The target is a FecR protein domain-containing protein from Thiotrichales.

Target sequence: MPAPNTTIERQEAGTVLSKRGKVTARSTLNSEMRILKRGDVVFADDMVHTVRGANVQLKMNDQNIVMLRGGCAFRMSLYRSHGYTDGHGLRYEYIGGALRESRRESVPLMDLGIY

Starting nanobody, numbered sequentially along its chain: QVQLVESGGGLVQAGGSLRLSCAASGSLIGLKSQGWYRQAPGKQRELVATIYVSGSINYADSVKGRFTISRDNAKNTVYLQMNSLKPEDTAVYYCRHVLAEGVFNINYWGQGTQVTVSS

Folding the sequences together gives this model.
Amino acid sequence: MPAPNTTIERQEAGTVLSKRGKVTARSTLNSEMRILKRGDVVFADDMVHTVRGANVQLKMNDQNIVMLRGGCAFRMSLYRSHGYTDGHGLRYEYIGGALRESRRESVPLMDLGIY
Amino acid sequence: QVQLVESGGGLVQAGGSLRLSCAASGSLIGLKSQGWYRQAPGKQRELVATIYVSGSINYADSVKGRFTISRDNAKNTVYLQMNSLKPEDTAVYYCRHVLAEGVFNINYWGQGTQVTVSS
Repeated sequence: MPAPNTTIERQEAGTVLSKRGKVTARSTLNSEMRILKRGDVVFADDMVHTVRGANVQLKMNDQNIVMLRGGCAFRMSLYRSHGYTDGHGLRYEYIGGALRESRRESVPLMDLGIY
Repeated sequence: QVQLVESGGGLVQAGGSLRLSCAASGSLIGLKSQGWYRQAPGKQRELVATIYVSGSINYADSVKGRFTISRDNAKNTVYLQMNSLKPEDTAVYYCRHVLAEGVFNINYWGQGTQVTVSS
């Protein structure tokens, strides 16, 4: 077995900056599902799911912020780094299956994640 | 597929020196870092030294100033120069290469080479 001298590690892709409602991540490595909380790491192999009425802001490793509103399924491996920013990250919202740059804060009035 | 072969281990008296070598075969596309770990009997495997593709180097506190990691990219070989050896350095030393493959990092390990430091 040539494989005994290898181990597999997951690549970190970002962290949960804020959330409201039930937000889960599913690993493609082992299909393990977990409920995300603020501060949790999300990995490049994760599928992130928001139930209806939920939302999440993800702080990506390149410092950009990705916002998912309720009823979304977002495959982390589809995120592409947008290069360096001058000390500030760009903000994106996942709408209609695509990331769209936001010119406003990505925190909706009802989505600050703390009740 | 990457294979790593360590050499240079052996028995040495305290205060002595050894140089470990780790030769890599196979494609190193995606290489992120190369390094050395060690495991003493009954203990967990621990980091000794890492050199990143950027050239940055990290050492465990217990070996700083005594051990030096280096590499020869032309030979696909990584070295660990171990000076001022102590009995506490006795362990099996493992070479490790980390390569990115898609959304995962793959750690490749060598078979290990025994270092024994006698007092």

Nothing here is measured in a lab: the structures are computed, and each effect is judged from the predicted interface.

Is predicted binding better after the nanobody mutations F104→N and N107→Y, or not? Not. It's far worse. In the parent's CDR3 loop, F104 rests against target I8, R10, L29 and D45, while N107 hydrogen-bonds to target T7 and E9. The mutant cannot be placed reliably, so lost hydrophobic packing and added bulk are only possible causes.

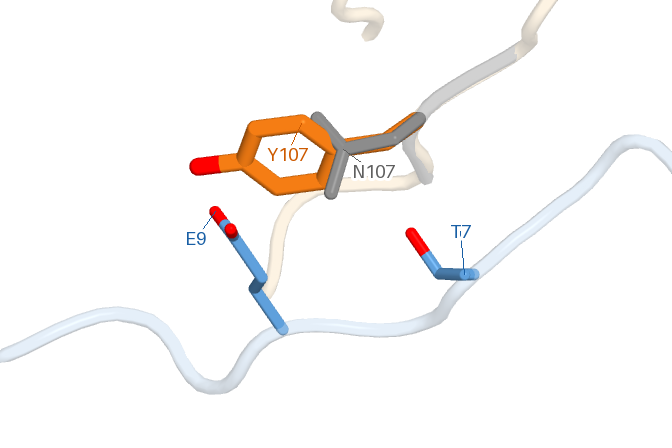
N107→Y overlaid on the parent's pose, with the old side chain gray, the new one orange and target T7 and E9 blue. The close-ups each come from a single predicted structure, whose polar contacts are dashed; some don't hold up in repeat predictions, and the text doesn't count them.

Is the mutant with F104→Q and N107→Y expected to keep, gain or lose binding? Likely to lose a great deal. Again no dependable complex emerges. Glutamine is longer than asparagine but still polar, so it may suit target I8 and L29 no better, though the shared tyrosine could also explain both losses.

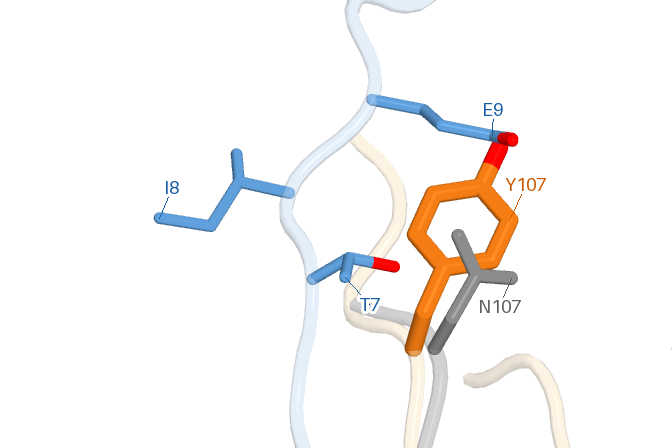
N107→Y overlaid on the parent's pose, beside target T7, I8 and E9.

How do G102→L and I106→N alter the way the binder recognises the target? Predicted recognition worsens sharply. In the parent's CDR3, the backbone of G102 hydrogen-bonds to target Q11, and I106 lies against target I8. The mutant's position is uncertain. Leucine may restrict a backbone that glycine leaves flexible, and asparagine may spoil a hydrophobic contact.

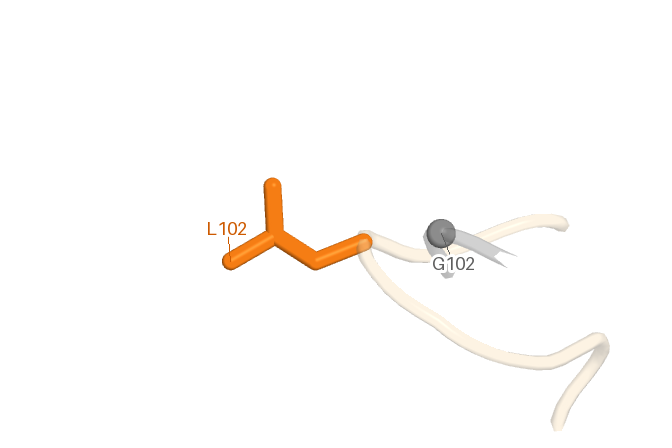
G102→L overlaid on the parent's pose, with no target residue near enough to draw.

Is modelled binding better after R96→N and I106→A? No, it's much worse. R96, at the base of CDR3, has no consistent contact with the target but might support the loop. Alanine may be too short to reach target I8 as I106 does. Without a trustworthy pose, both remain guesses.

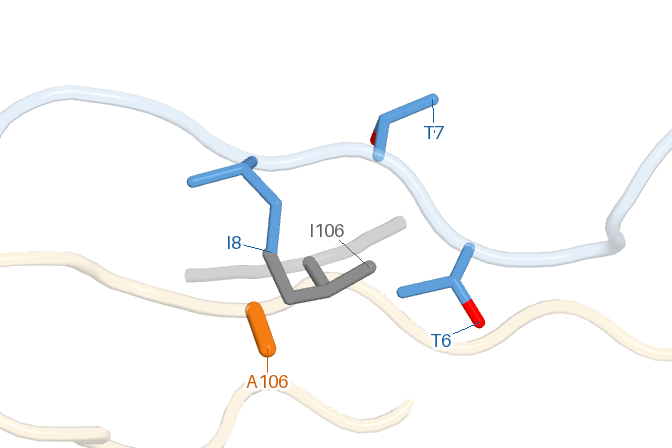
I106→A with target T6, T7 and I8.

Should V103→K with I106→S keep, gain or lose binding? It is likely to lose heavily. The parent's V103, also in CDR3, bonds backbone to backbone with target Q11 and nestles against target A44, D45 and S77. The mutant has no clear placement. Lysine might seem to suit the acidic D45, but both mutations trade away compact hydrophobic side chains, which may matter more.

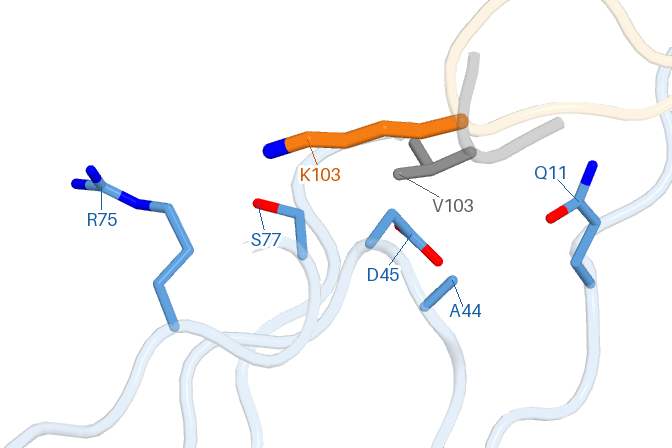
V103→K overlaid on the parent's pose, among target Q11, A44, D45, R75 and S77.

What do N107→S and Y108→Q do to recognition? It is predicted to stay about the same, and the parent is retained. S107 keeps the backbone pairing with target T7 and a hydrogen bond to target E9, but loses asparagine's packing. Y108 in CDR3 leans on target T6, whereas Q108 only grazes target N5 and T6. Binder V103 also loses its backbone bond to target Q11. The original side chains at 107 and 108 appear replaceable.

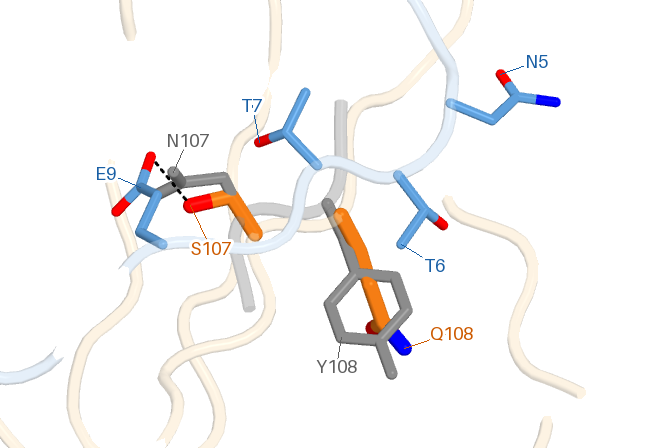
N107→S and Y108→Q with target N5, T6, T7 and E9.

Is computed binding better after V103→L and I106→R, or not? Not. It's worse. Leucine keeps position 103 hydrophobic but changes its shape beside target A44 and D45, while arginine brings a long, charged chain to the position facing target I8. Either could be a poor fit, and the modelled complex is too uncertain to say which.

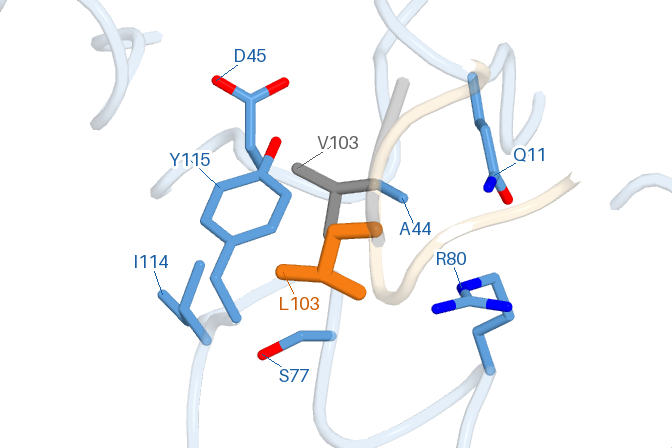
V103→L with nearby target residues, including Q11, A44, D45 and S77.

Would R96→P with N105→D be expected to keep, gain or lose binding? Likely to lose it by a wide margin. The parent's N105, in CDR3, pairs its backbone with target E9 and both touches and hydrogen-bonds to target Q11. No convincing pose is found for the mutant. Aspartate may be repelled by E9, and proline may distort the base of the loop.

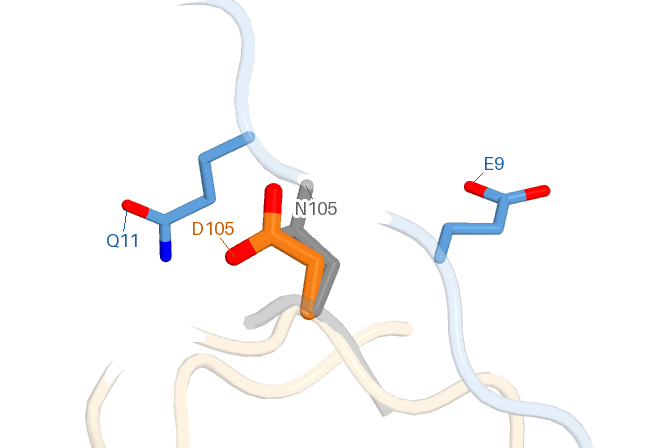
N105→D overlaid on the parent's pose, beside target E9 and Q11.

How do F104→V and Y108→L affect recognition? Predicted recognition is essentially unchanged, so the parent stays. V104 keeps the contact with target I8 and the backbone bond to Q11, but no longer reaches target R10, L29 or D45. L108 meets target T6 as tyrosine does, and binder V103 loses touch with target S77. In this pairing, a smaller hydrophobic residue at 104 seems sufficient.

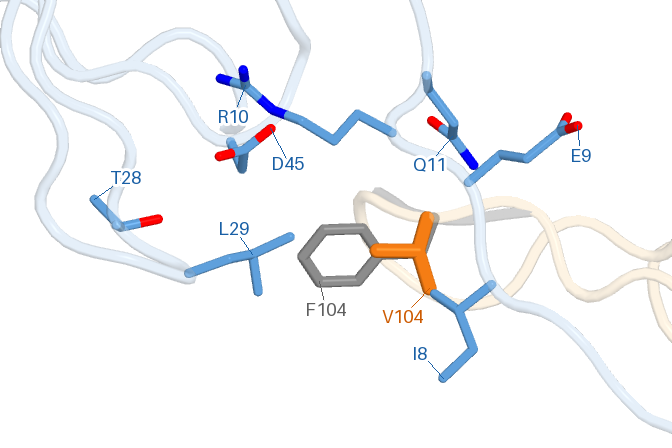
F104→V with target residues including I8, R10, Q11, L29 and D45.

Is predicted binding better after Q34→M and F104→Y? Not better; about the same, and the parent is kept. Binder position 34, in CDR1, makes no lasting target contact with either side chain. Y104 preserves the aromatic packing against target I8, L29 and D45, though not R10, and binder V103 loses its backbone bond to target Q11. The site appears to tolerate the added hydroxyl.

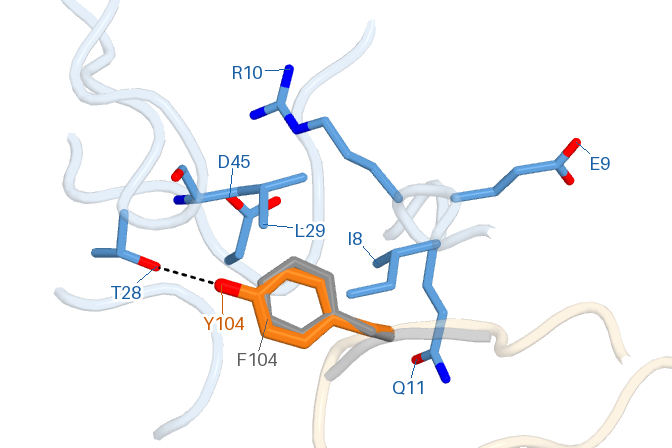
F104→Y with target residues including I8, R10, Q11, L29 and D45.

Is the mutant with V103→I and F104→Y expected to keep, gain or lose binding? Likely to gain, and it becomes the new parent. I103 still sits against target A44 and D45, without valine's S77 contact or backbone bond to Q11. Y104 lies against target I8, L29 and D45, letting go of R10. These contacts do not explain the gain. The previous mutant hints that the larger isoleucine matters, but neither mutation is tested alone.

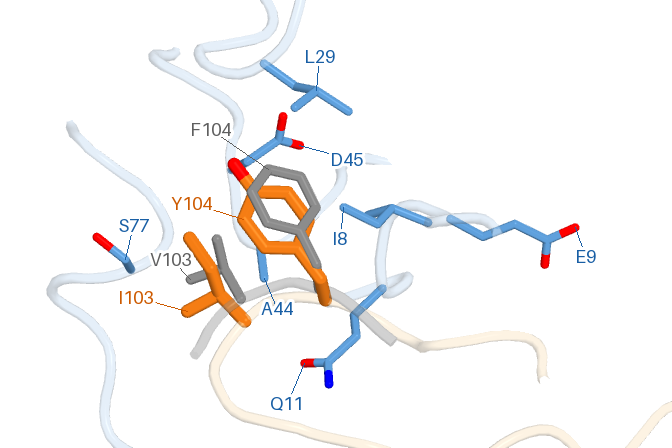
V103→I and F104→Y with target residues including I8, L29, A44, D45 and S77.

How does recognition change with Y104→R and N105→L? It is predicted to worsen greatly. The mutant has no reliable pose. Arginine replaces a ring lying against target I8 and L29 with a positive charge near target R10, and leucine lacks the amide that suits N105 to target Q11. Either mismatch could be responsible.

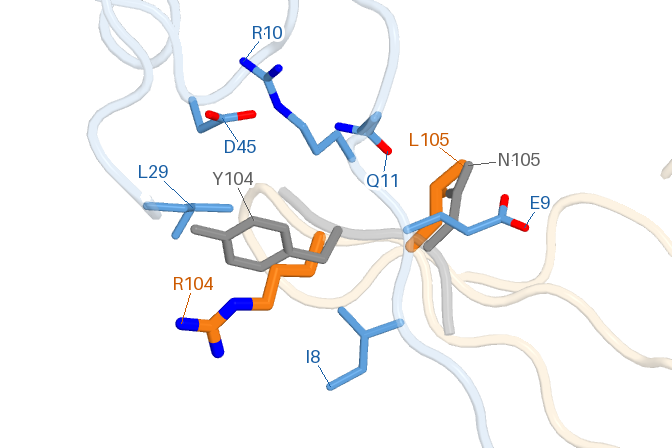
Y104→R and N105→L with target I8, E9, R10, Q11, L29 and D45.

Is modelled binding better after G102→Y and N105→D, or not? Not. It's worse. Y102 keeps the backbone bond to target Q11, and D105 keeps the hydrogen bonds to target E9 and Q11 but stops packing against E9. Binder I103 gains contact with target S77, while binder I106 parts from target I8. That separation, or an acid placed beside E9, may account for the decline.

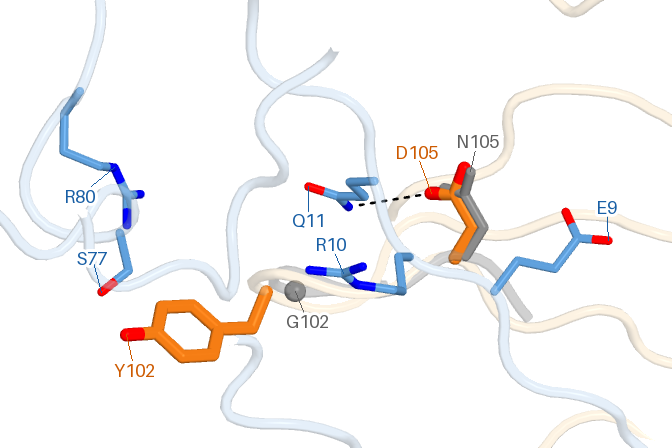
G102→Y and N105→D with target E9, R10, Q11, S77 and R80.

Should Y104→K with Y108→F keep, gain or lose binding? A large loss is likely. The mutant cannot be positioned with confidence. Phenylalanine merely removes a hydroxyl from the ring beside target T6, whereas lysine puts a charge where Y104 meets target I8 and L29. Lysine is the likelier culprit, given the other losses with charged or amide side chains there.

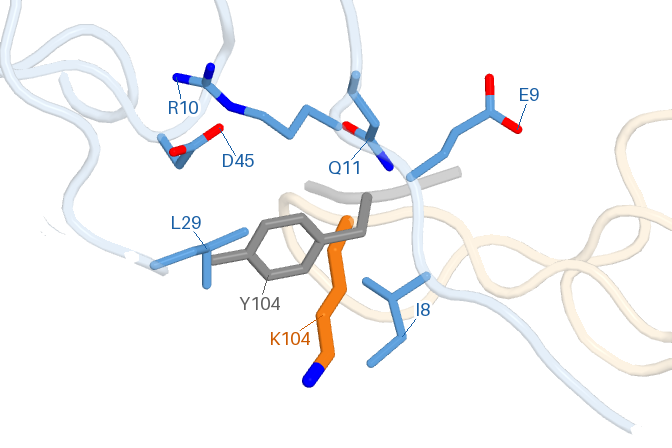
Y104→K with target I8, E9, R10, Q11, L29 and D45.

How do Y104→I and Y108→R alter recognition? Computed recognition worsens. I104 holds on to target I8 and Q11 but gives up L29 and D45, and R108 only brushes target N5 and T6 where tyrosine rests on T6. Binder I106 also loses target T6 and I8. Since valine at 104 is tolerated in an earlier mutant, this wider loss of packing may matter more than the missing ring.

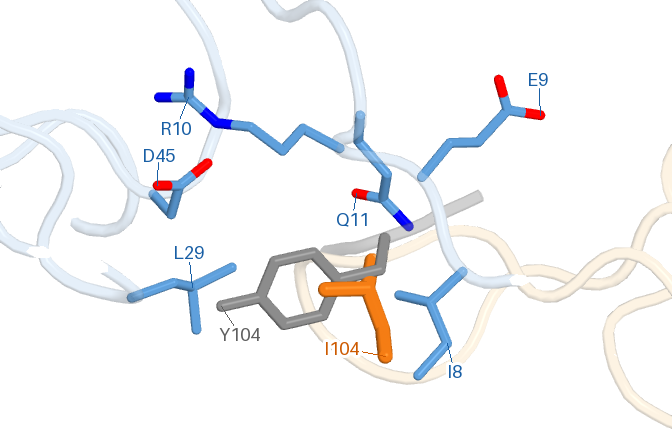
Y104→I with target I8, E9, R10, Q11, L29 and D45.

Is predicted binding better after N105→D and I106→T? No, it's far worse. The mutant's contacts are unresolved. Aspartate again brings a negative charge toward target E9, and threonine, though branched like isoleucine, offers less hydrophobic surface to target T6 and I8. Both ideas fit the earlier losses involving these positions.

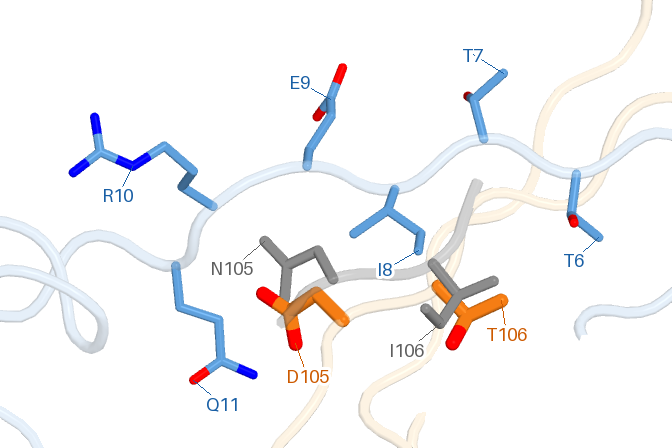
N105→D and I106→T overlaid on the parent's pose, along target T6 through Q11.

Would G102→N with N107→F be expected to keep, gain or lose binding? Likely to lose a lot. No credible pose emerges. Phenylalanine's side chain cannot hydrogen-bond to target T7 or E9 as N107 does, and asparagine at 102 may constrain the backbone that meets target Q11.

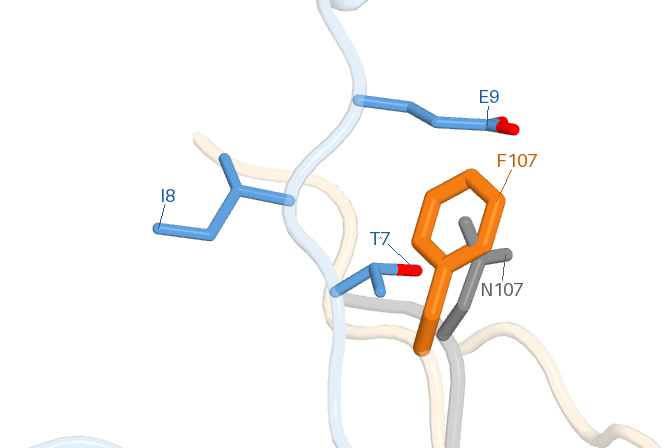
N107→F overlaid on the parent's pose, beside target T7, I8 and E9.

What do Q34→M and N107→H do to recognition? Predicted recognition improves, and this mutant becomes the parent. H107 keeps the backbone pairing with target T7 and the hydrogen bond and packing with target E9, while shedding asparagine's other T7 contacts. M34, like Q34, has no steady hold on the target. Binder Y104 now touches target R10 and hydrogen-bonds to target D45, so the benefit may come from a better-seated loop, through either mutation or both.

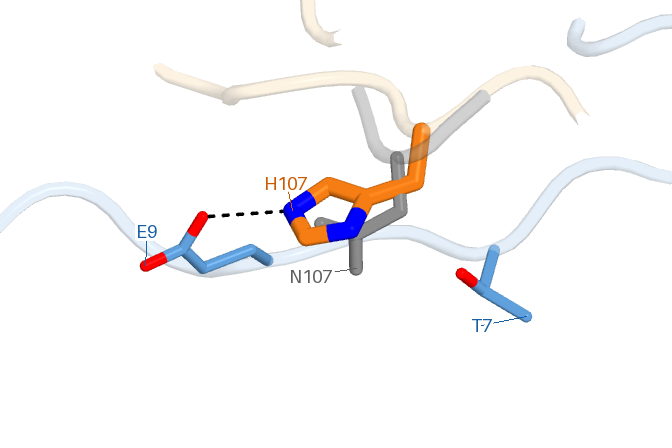
N107→H with target T7 and E9.

Is computed binding better after I103→H and H107→Q, or not? Not. It's much worse. Histidine puts a polar ring where I103 fits against target A44 and D45, and the more flexible glutamine may hold target E9 less well than H107. With no dependable pose, the cause stays open.

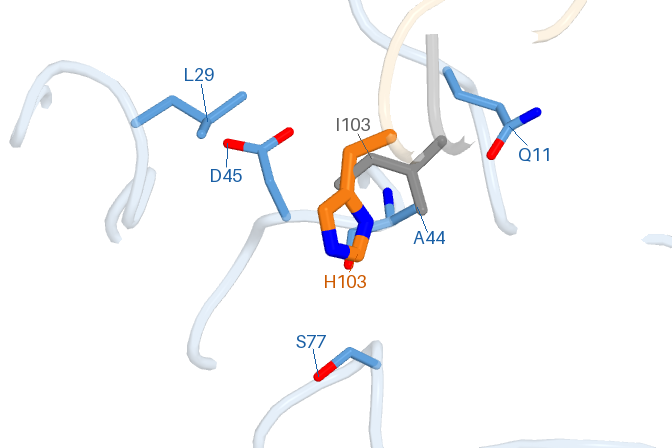
I103→H with target Q11, L29, A44, D45 and S77.

The best design overall carries Q34→M, V103→I, F104→Y and N107→H. It is predicted to bind far better than the starting nanobody, with moderate confidence in its modelled interface.

Final sequence: QVQLVESGGGLVQAGGSLRLSCAASGSLIGLKSMGWYRQAPGKQRELVATIYVSGSINYADSVKGRFTISRDNAKNTVYLQMNSLKPEDTAVYYCRHVLAEGIYNIHYWGQGTQVTVSS

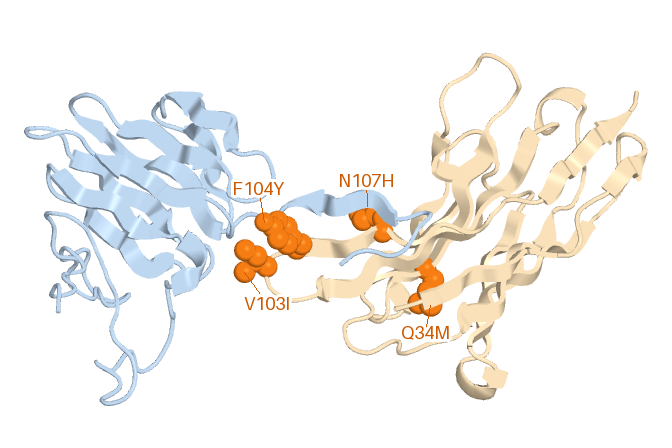
The final complex, with the target pale blue, the binder pale orange and the side chains that differ from the start as orange spheres.

What does this target want from a binder? The predictions favor a CDR3 that lies along the target's strand from T6 to R10. The backbones of binder N105, H107 and framework W109 pair with target E9, T7 and N5, respectively, while those of binder G102 and Y104 bond to target Q11.

Among the binder's side chains, they favor isoleucine at 103 against target A44 and D45, and a largely hydrophobic residue at 104 against target I8, with tyrosine also reaching L29 and bonding to D45. They favor neutral asparagine at 105, isoleucine at 106 over target T6 and I8, and a hydrogen-bond partner for target E9 at 107, such as histidine, asparagine or serine. Position 108 appears more forgiving.

The predictions argue against lysine or histidine at 103, charged or amide side chains at 104, aspartate or leucine at 105, and tyrosine, phenylalanine or glutamine at 107. Every mutant that replaces binder R96, G102 or I106 also fares worse. Because all the mutations come in pairs, each of these preferences remains an inference.